Student: The target is a DUF4160 domain-containing protein from Bacteroidota, possibly just one domain of it: MPTILKINGYRFFFYSNDHLPKHILVEKSGKAAKFLLDPIELISTKNFSAPELREIRILIQENIKSLTKSWDEYFN

The starting binder is an antibody Fv, numbered sequentially along each chain: VH: QVQLVQSGAEVKKPGASVKVSCKAFGYTFTEYSIHWVRQAPGQGLEWVGWIDTTLGDTRYAQKFQGRVTMTRDTSISTAYMELSRLRSDDTAVYYCAREPNDREDGLDSWGQGTMVTVSS VL: DIQMTQSPSSVSASVGDRVTIACQASQYVDDYFNWYQQRPGKAPQLLIYKASNLASGVPSRFSGSGSGTDFTLTINSLQPEDFATYYCQQLYGLDLTFGGGTKLEIK

Co-folded model of the target and the binder:
């Protein structure tokens, strides 16, 4: 599970092929979340608070083009 | 009954530090994040930062980066904000306010405020 | 930073009047947007969250509308306790910011 992006202690990575639309996982210190990339939408979370999830959304938005490109390269 | 009770007013000289406390009552402290917001006399509201009460992660407004430290002690349901290298334009009422971790309901309960006066 | 511009900065009105307060964000904030009421000498209180939802205990004469960049708070049939300062707030950006406030005064 290679790290695609690391910012502010958040590690962004892809999980195995689970037949979901393009998505990204994020972790920090035992906290985890999964977001769709198009549209950017929280799928699930463990232990992240609302302020943290808003910050993660912003980081995904700011990096959406590179994350989408990395997805396509990794799974195609 | 939900209540956030803050420490008392402080008078400080320029260059000093101040640490304000915010004790939570009537709810599960770790289910809410704590925000700090200040208001200079006769002025509007200014966000200082937030702290995640479960693991202690923080986010500070850019203008306070390097001068503010937010901490919490879950054993006594208390959050703290420390501001260092004080200057006269830090004179303000400092509020703590809570936000639910699992909902985007806004800052739904506020402390009474702590006046911090910085004067020579 | 996302700047929040409130208008008007103050308004005089009478009990029973309908008042509208506007807030404009300098960039898109979706519905990550709240309104607060502050009575003189008191802490702010949450009034509206997610642009249009009334906070617990807020009377139905208050309503919020808008999304994106343009938001409105409406108070129907003003009561004496509504004379206060109102602040908008965005939570879309990394730094949360408030509007400059609108002071509602008795005429």

How does it sit?

Tutor: All structures and outcomes here are computed predictions, so real binding may differ. The Fv sits mainly on a target helix. VH Ser33, Trp50 and Glu99 surround target Pro51, while VL Tyr32, Leu91, Tyr92 and Leu94 cover the stretch from target Arg54 to Gln61. Salt bridges join VH Glu99 to target Arg54, VH Arg59 to target Glu55, and VH Asp52 and Asp57 to the target's Lys28 and Lys31 patch.

Student: With that as the baseline, what do VH Glu104Ser and VL Leu94Asp do?

Tutor: The variant ranks worse and has no reliable pose. VH Glu104 only grazes target Arg54, but VL Leu94 rests on target Glu55 and Ile58. An aspartate there plausibly gives up hydrophobic contact and repels the glutamate.

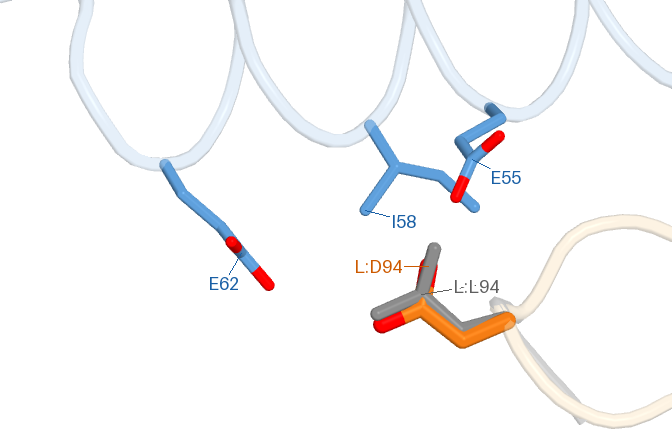
VL Leu94Asp overlaid on the baseline pose, with the old side chain gray, the new one orange, and target Glu55, Ile58 and Glu62 blue. Here and below, any dashes link polar atoms that lie close in one sampled model; the discussion ignores those that don't recur across predictions.

Student: What about VH Thr58Tyr and Glu99Arg with VL Tyr92Arg and Leu94Pro?

Tutor: They are predicted to be deleterious, and the binder's placement becomes uncertain. In the baseline, VH Glu99 pairs with target Arg54 and VL Tyr92 lies against target Arg57. Both new arginines would face positive charges, though no single substitution can be blamed.

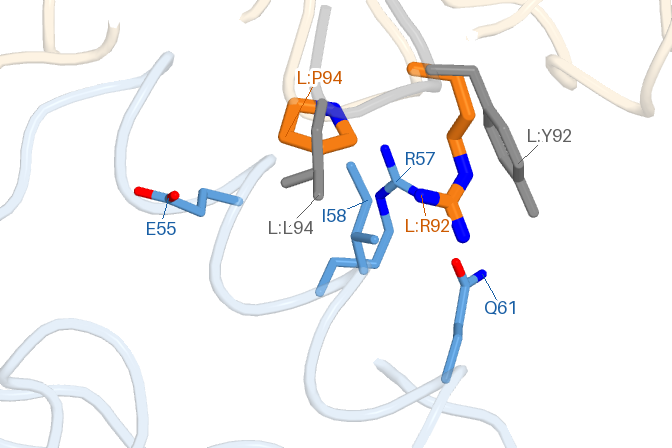
VL Leu94Pro and Tyr92Arg on the baseline pose, beside target Glu55, Arg57, Ile58 and Gln61.

Student: And VH His35Leu with VL Tyr32Thr?

Tutor: The modelled interaction gets weaker, with no dependable pose. VH His35 is marginal to the interface, whereas the VL Tyr32 ring lies against target Arg54 and Arg57. Threonine may be too short to replace that broad surface.

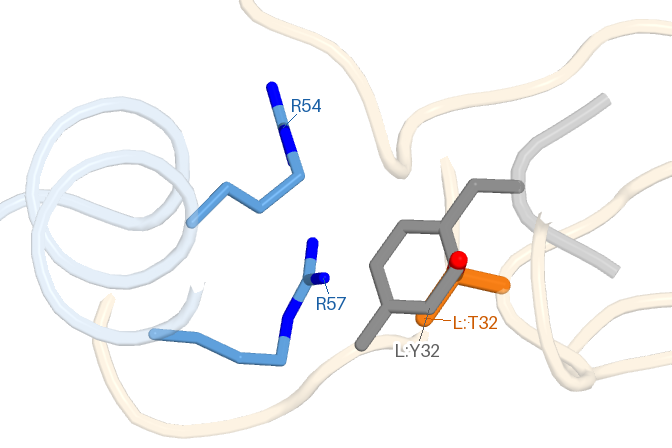
VL Tyr32Thr with target Arg54 and Arg57.

Student: How do VH Asp52Arg, Leu55Glu and Glu99Ile fare with VL Tyr32Gln?

Tutor: They score below the baseline, and the new contacts are unclear. The set removes the acids that pair with target Lys31 and Arg54, along with the ring against target Arg57. Arginine at VH 52 might also repel that lysine.

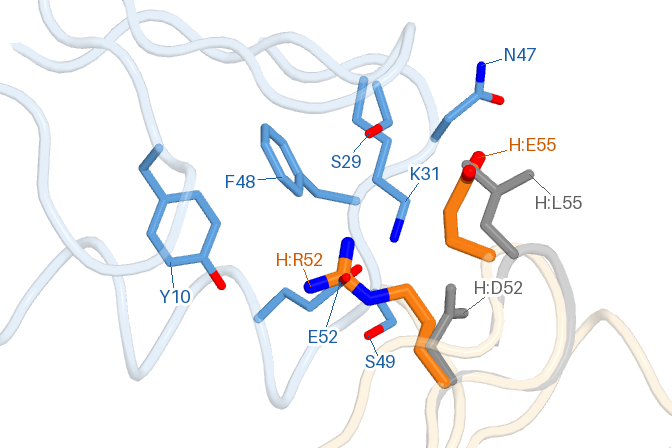
VH Asp52Arg and Leu55Glu on the baseline pose, near target Lys31, Ser49 and Glu52.

Student: What happens with VH Pro100Asp and Glu104Asp?

Tutor: The pair is predicted to be neutral, so the baseline stays. Either residue at VH 100 only brushes target Ala50. VH Asp104 forms a salt bridge with target Arg54, which the glutamate hardly reaches, so an added charge pair need not improve a design.

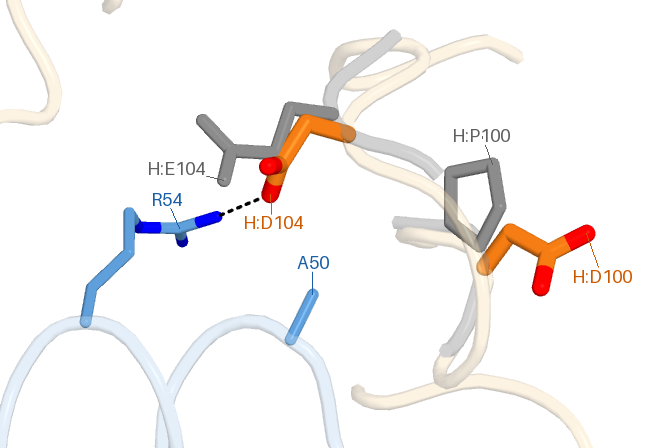
VH Glu104Asp and Pro100Asp with target Ala50 and Arg54.

Student: Suppose VH Glu104Asp comes with VH Asn101Gln instead?

Tutor: That is a predicted loss, without a trustworthy pose. VH Asn101 touches target Ser49 and makes a backbone hydrogen bond to target Ala50. A longer side chain could disturb this version of the loop, but glutamine has the same backbone groups, so the cause stays uncertain.

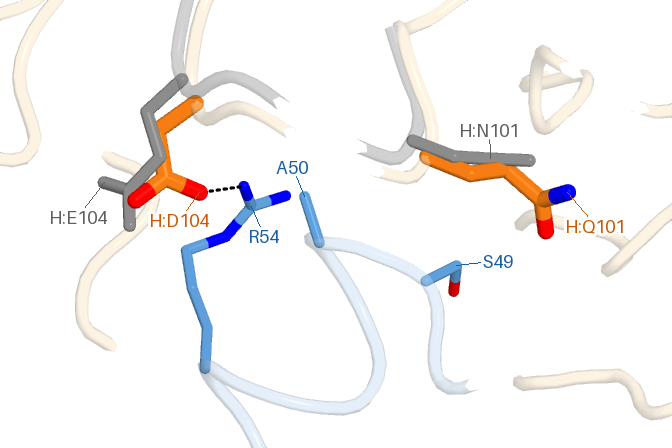
VH Asn101Gln and Glu104Asp beside target Ser49, Ala50 and Arg54.

Student: What of VH Ser33Asp and Asp52Asn with VL Tyr32Val?

Tutor: This combination ranks worse and cannot be placed with confidence. It puts a charge where small VH Ser33 meets target Pro51, neutralizes a partner of target Lys31, and removes the VL Tyr32 ring. Any of these could contribute.

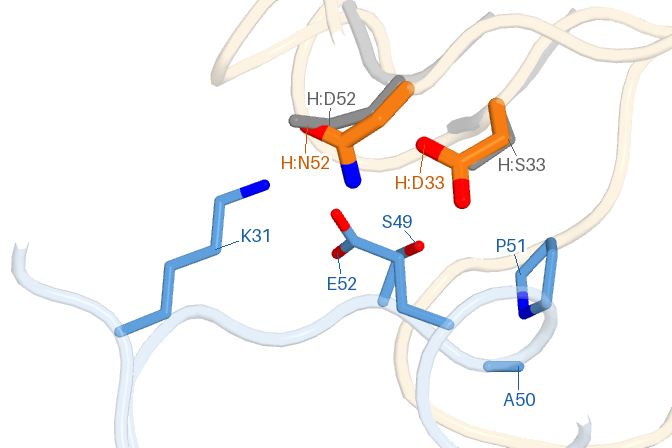
VH Asp52Asn and Ser33Asp on the baseline pose, near target Lys31, Pro51 and Glu52.

Student: And VH Asp52Leu with VH Asp57Ile?

Tutor: Together they weaken the modelled interaction, leaving no reliable pose. Both aspartates pair with target Lys31, and VH Asp57 also reaches target Lys28. Removing both at once may leave those lysines without a countercharge.

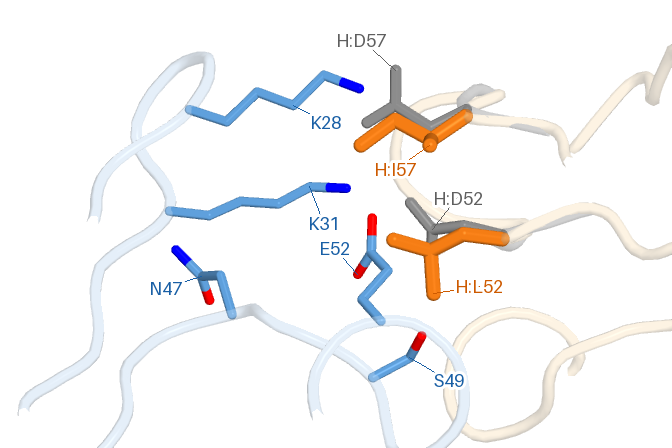
VH Asp57Ile and Asp52Leu on the baseline pose, with target Lys28, Lys31 and Glu52.

Student: How does VH Arg59Val do with VL Tyr92Gln?

Tutor: The variant scores below the baseline, and its pose is unsettled. Valine cannot keep the salt bridge to target Glu55. VL Tyr92 lies along target Arg57 and hydrogen bonds to target Gln61, a double role that glutamine probably fills poorly.

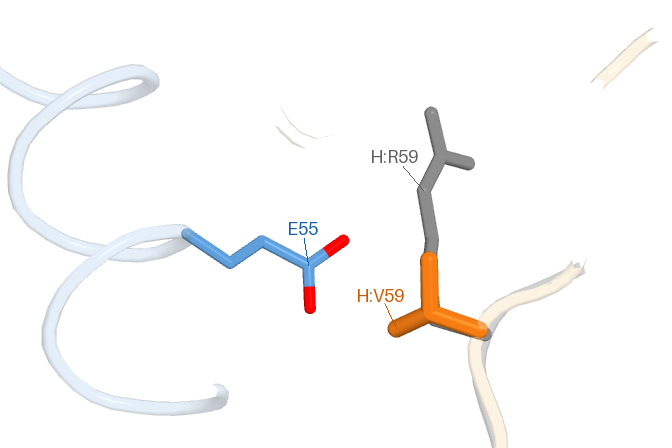
VH Arg59Val on the baseline pose, next to target Glu55.

Student: What about VH Thr53Pro and Glu104Asp plus VL Leu94Thr and Leu96Phe?

Tutor: The set is predicted to be deleterious, with no clear placement. VH Thr53 and VL Leu96 have no steady target contacts to lose. Threonine at VL 94 may cover target Ile58 less well than leucine, though its effect is not isolated.

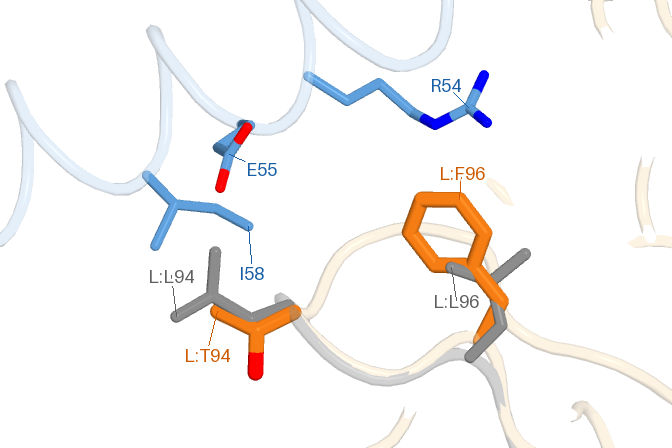
VL Leu94Thr and Leu96Phe on the baseline pose, near target Arg54, Glu55 and Ile58.

Student: What do VH Asp52Leu and Pro100Gly do?

Tutor: They bring a large predicted gain, and this variant becomes the baseline. VH Asp52 pairs with target Lys31 but also sits close to the negative target Glu52. Leucine instead nestles against target Pro51 and Glu52, plausibly relieving repulsion. VH Gly100, like the proline, only grazes target Ala50, but it may let the loop adjust: VH Glu99 now meets that alanine, and VH Asp102 reaches target Thr45 and Lys46. Meanwhile, VH Leu55 and Asp57 lose their hold on target Lys31. The same leucine ranks worse alongside VH Asp57Ile, so the credit belongs to the pair.

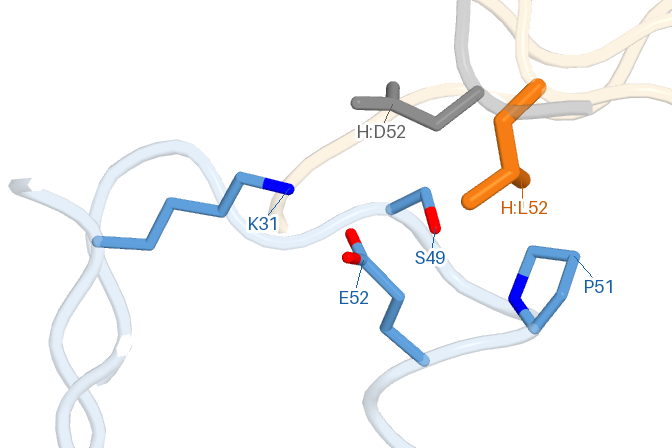
VH Asp52Leu with target Lys31, Ser49, Pro51 and Glu52.

Student: From there, what about VH Trp50Phe and Gly100Met with VL Tyr92Leu?

Tutor: The variant ranks far worse and sits differently. VH 50 moves from target Pro51 to Arg54 and Ile58, VL 92 leaves target Arg57 and Gln61 for Leu42, and VH Met100 just brushes target Pro51. The original large aromatics may help hold the binder in register on the helix.

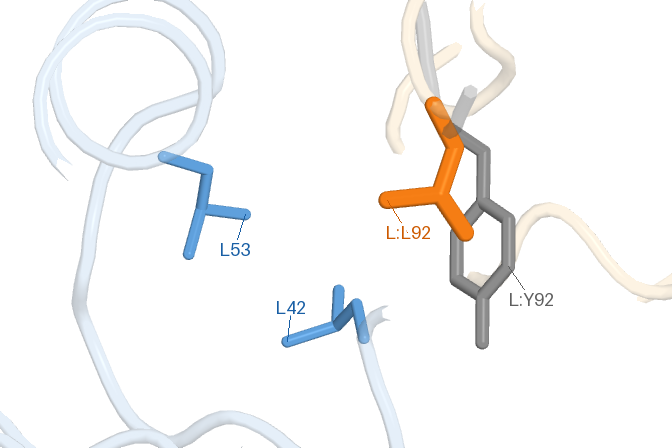
VL Tyr92Leu near target Leu42 and Leu53, with the old binder laid onto the new pose.

Student: And VH Leu55Asp, Asn101Gln and Arg103His?

Tutor: The modelled interaction gets stronger, and all three are carried forward. VH Asp55 makes a salt bridge with target Lys31 where leucine has no steady contact, despite lying near target Glu52. VH His103 settles against target Leu42, Ala50 and Leu53, a nonpolar patch that arginine scarcely touches and that may suit a compact ring. These contacts seem to outweigh the losses, as VH 101 lets go of target Phe48 and Ser49, and VH Asp102 of target Thr45 and Lys46.

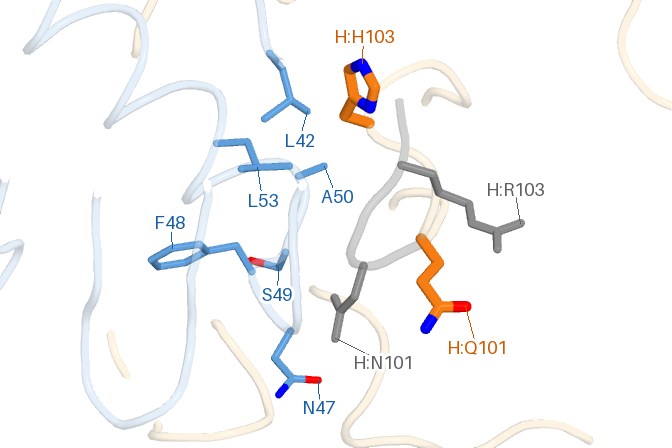
VH Arg103His and Asn101Gln with target Leu42, Phe48, Ser49, Ala50 and Leu53.

Student: How do VH Trp50Phe, Asp57Trp, Gly100Trp and His103Met fare?

Tutor: The predicted loss is large, and no dependable pose emerges. The set replaces the rings resting on target Pro51 and the Leu42 patch. It also puts bulky tryptophans at positions with little target contact, so lost packing and crowding are both possible causes.

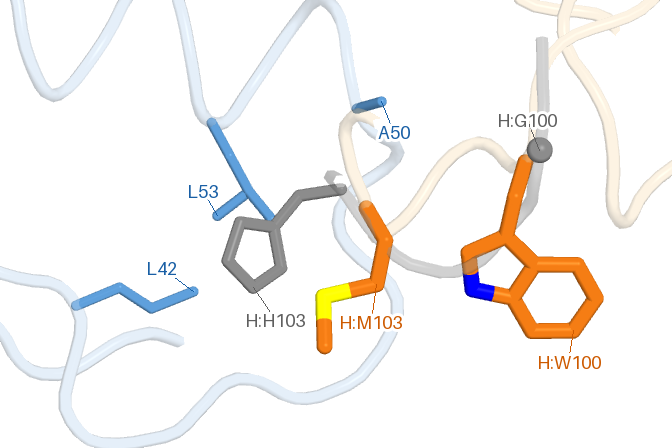
VH His103Met and Gly100Trp on the baseline pose, beside target Leu42, Ala50 and Leu53.

Student: What happens with VH Thr54Ser and VL Asp95Thr?

Tutor: This variant scores above the baseline and replaces it. VH Thr54 only skims target Lys31, and neither its replacement nor either residue at VL 95 has a steady target contact. The effect may be indirect, since salt bridges from VH Asp57 to target Lys28 and VH Arg59 to target Glu55 reappear, although that arginine also nears the positive target Lys28.

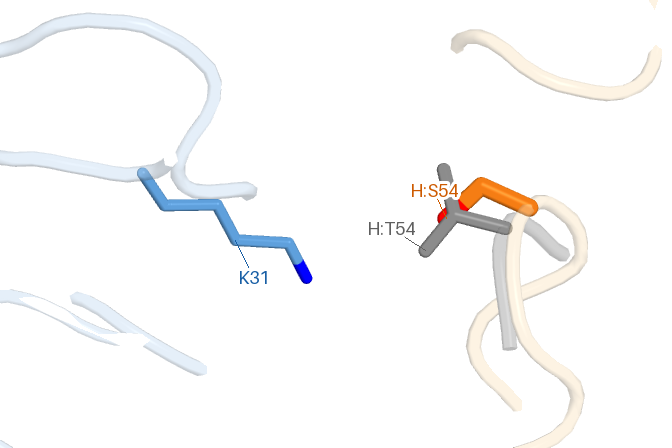
VH Thr54Ser with target Lys31.

Student: And VH Thr53Pro, Asp102Glu and Leu107Phe with VL Asn53Ser?

Tutor: They are predicted to be beneficial and are kept. VH Asp102 merely grazes target Ala50, while glutamate rests on target Thr45, perhaps through its longer reach. The other substituted positions make no steady target contact before or after. Elsewhere, target Arg54 gains a backbone hydrogen bond from VL Leu91 and contact with VL Leu96, while VH Leu52 leaves target Pro51. The individual contributions cannot be separated.

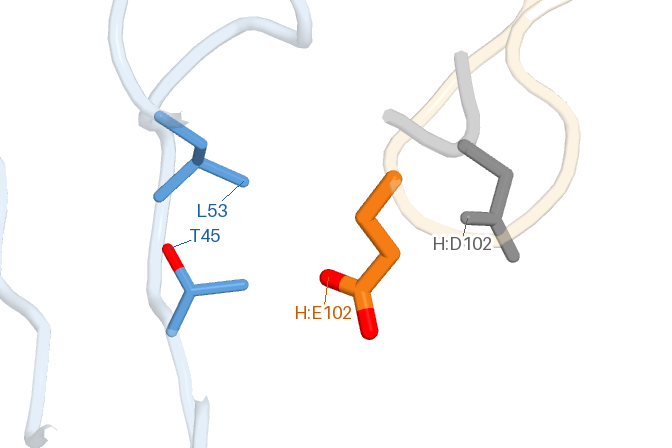
VH Asp102Glu with target Thr45 and Leu53.

Student: Which design ranks best overall?

Tutor: That one, which has a confident predicted interface and ranks far better than the start: VH: QVQLVQSGAEVKKPGASVKVSCKAFGYTFTEYSIHWVRQAPGQGLEWVGWILPSDGDTRYAQKFQGRVTMTRDTSISTAYMELSRLRSDDTAVYYCAREGQEHEDGFDSWGQGTMVTVSS VL: DIQMTQSPSSVSASVGDRVTIACQASQYVDDYFNWYQQRPGKAPQLLIYKASSLASGVPSRFSGSGSGTDFTLTINSLQPEDFATYYCQQLYGLTLTFGGGTKLEIK

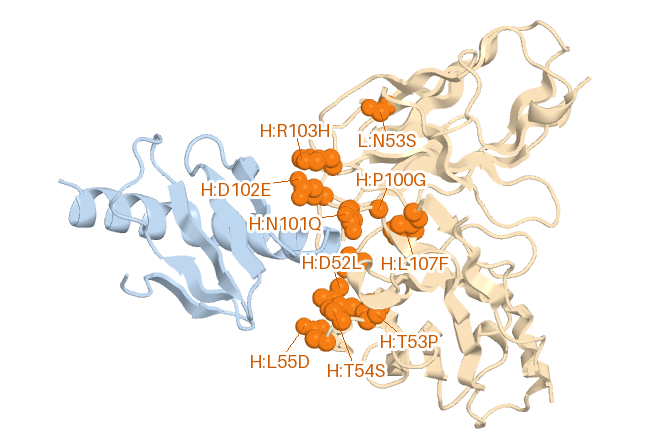
The final complex, with the target pale blue, the binder pale orange and side chains that differ from the start as orange spheres.

Student: So what does this target want from a binder?

Tutor: The predictions favor aromatic and hydrophobic side chains along its helix: VH Trp50 with small Ser33 at target Pro51, VH Leu52 at target Glu52, VL Leu91 and Leu96 at target Arg54, VL Tyr32 and Tyr92 at target Arg57, and VL Leu94 at target Ile58. Around these they favor complementary charges, with VH Glu99, Asp55, Asp57 and Arg59 facing target Arg54, Lys31, Lys28 and Glu55 respectively.

The room for predicted gains lies mostly in VH 52 to 55 and VH 100 to 103. Variants that shrink the interface aromatics, replace VL Leu94, drop the VH Glu99 charge or remove both starting acids near the target lysines rank worse. Those are the changes to avoid, bearing in mind that each is seen only in combination with others.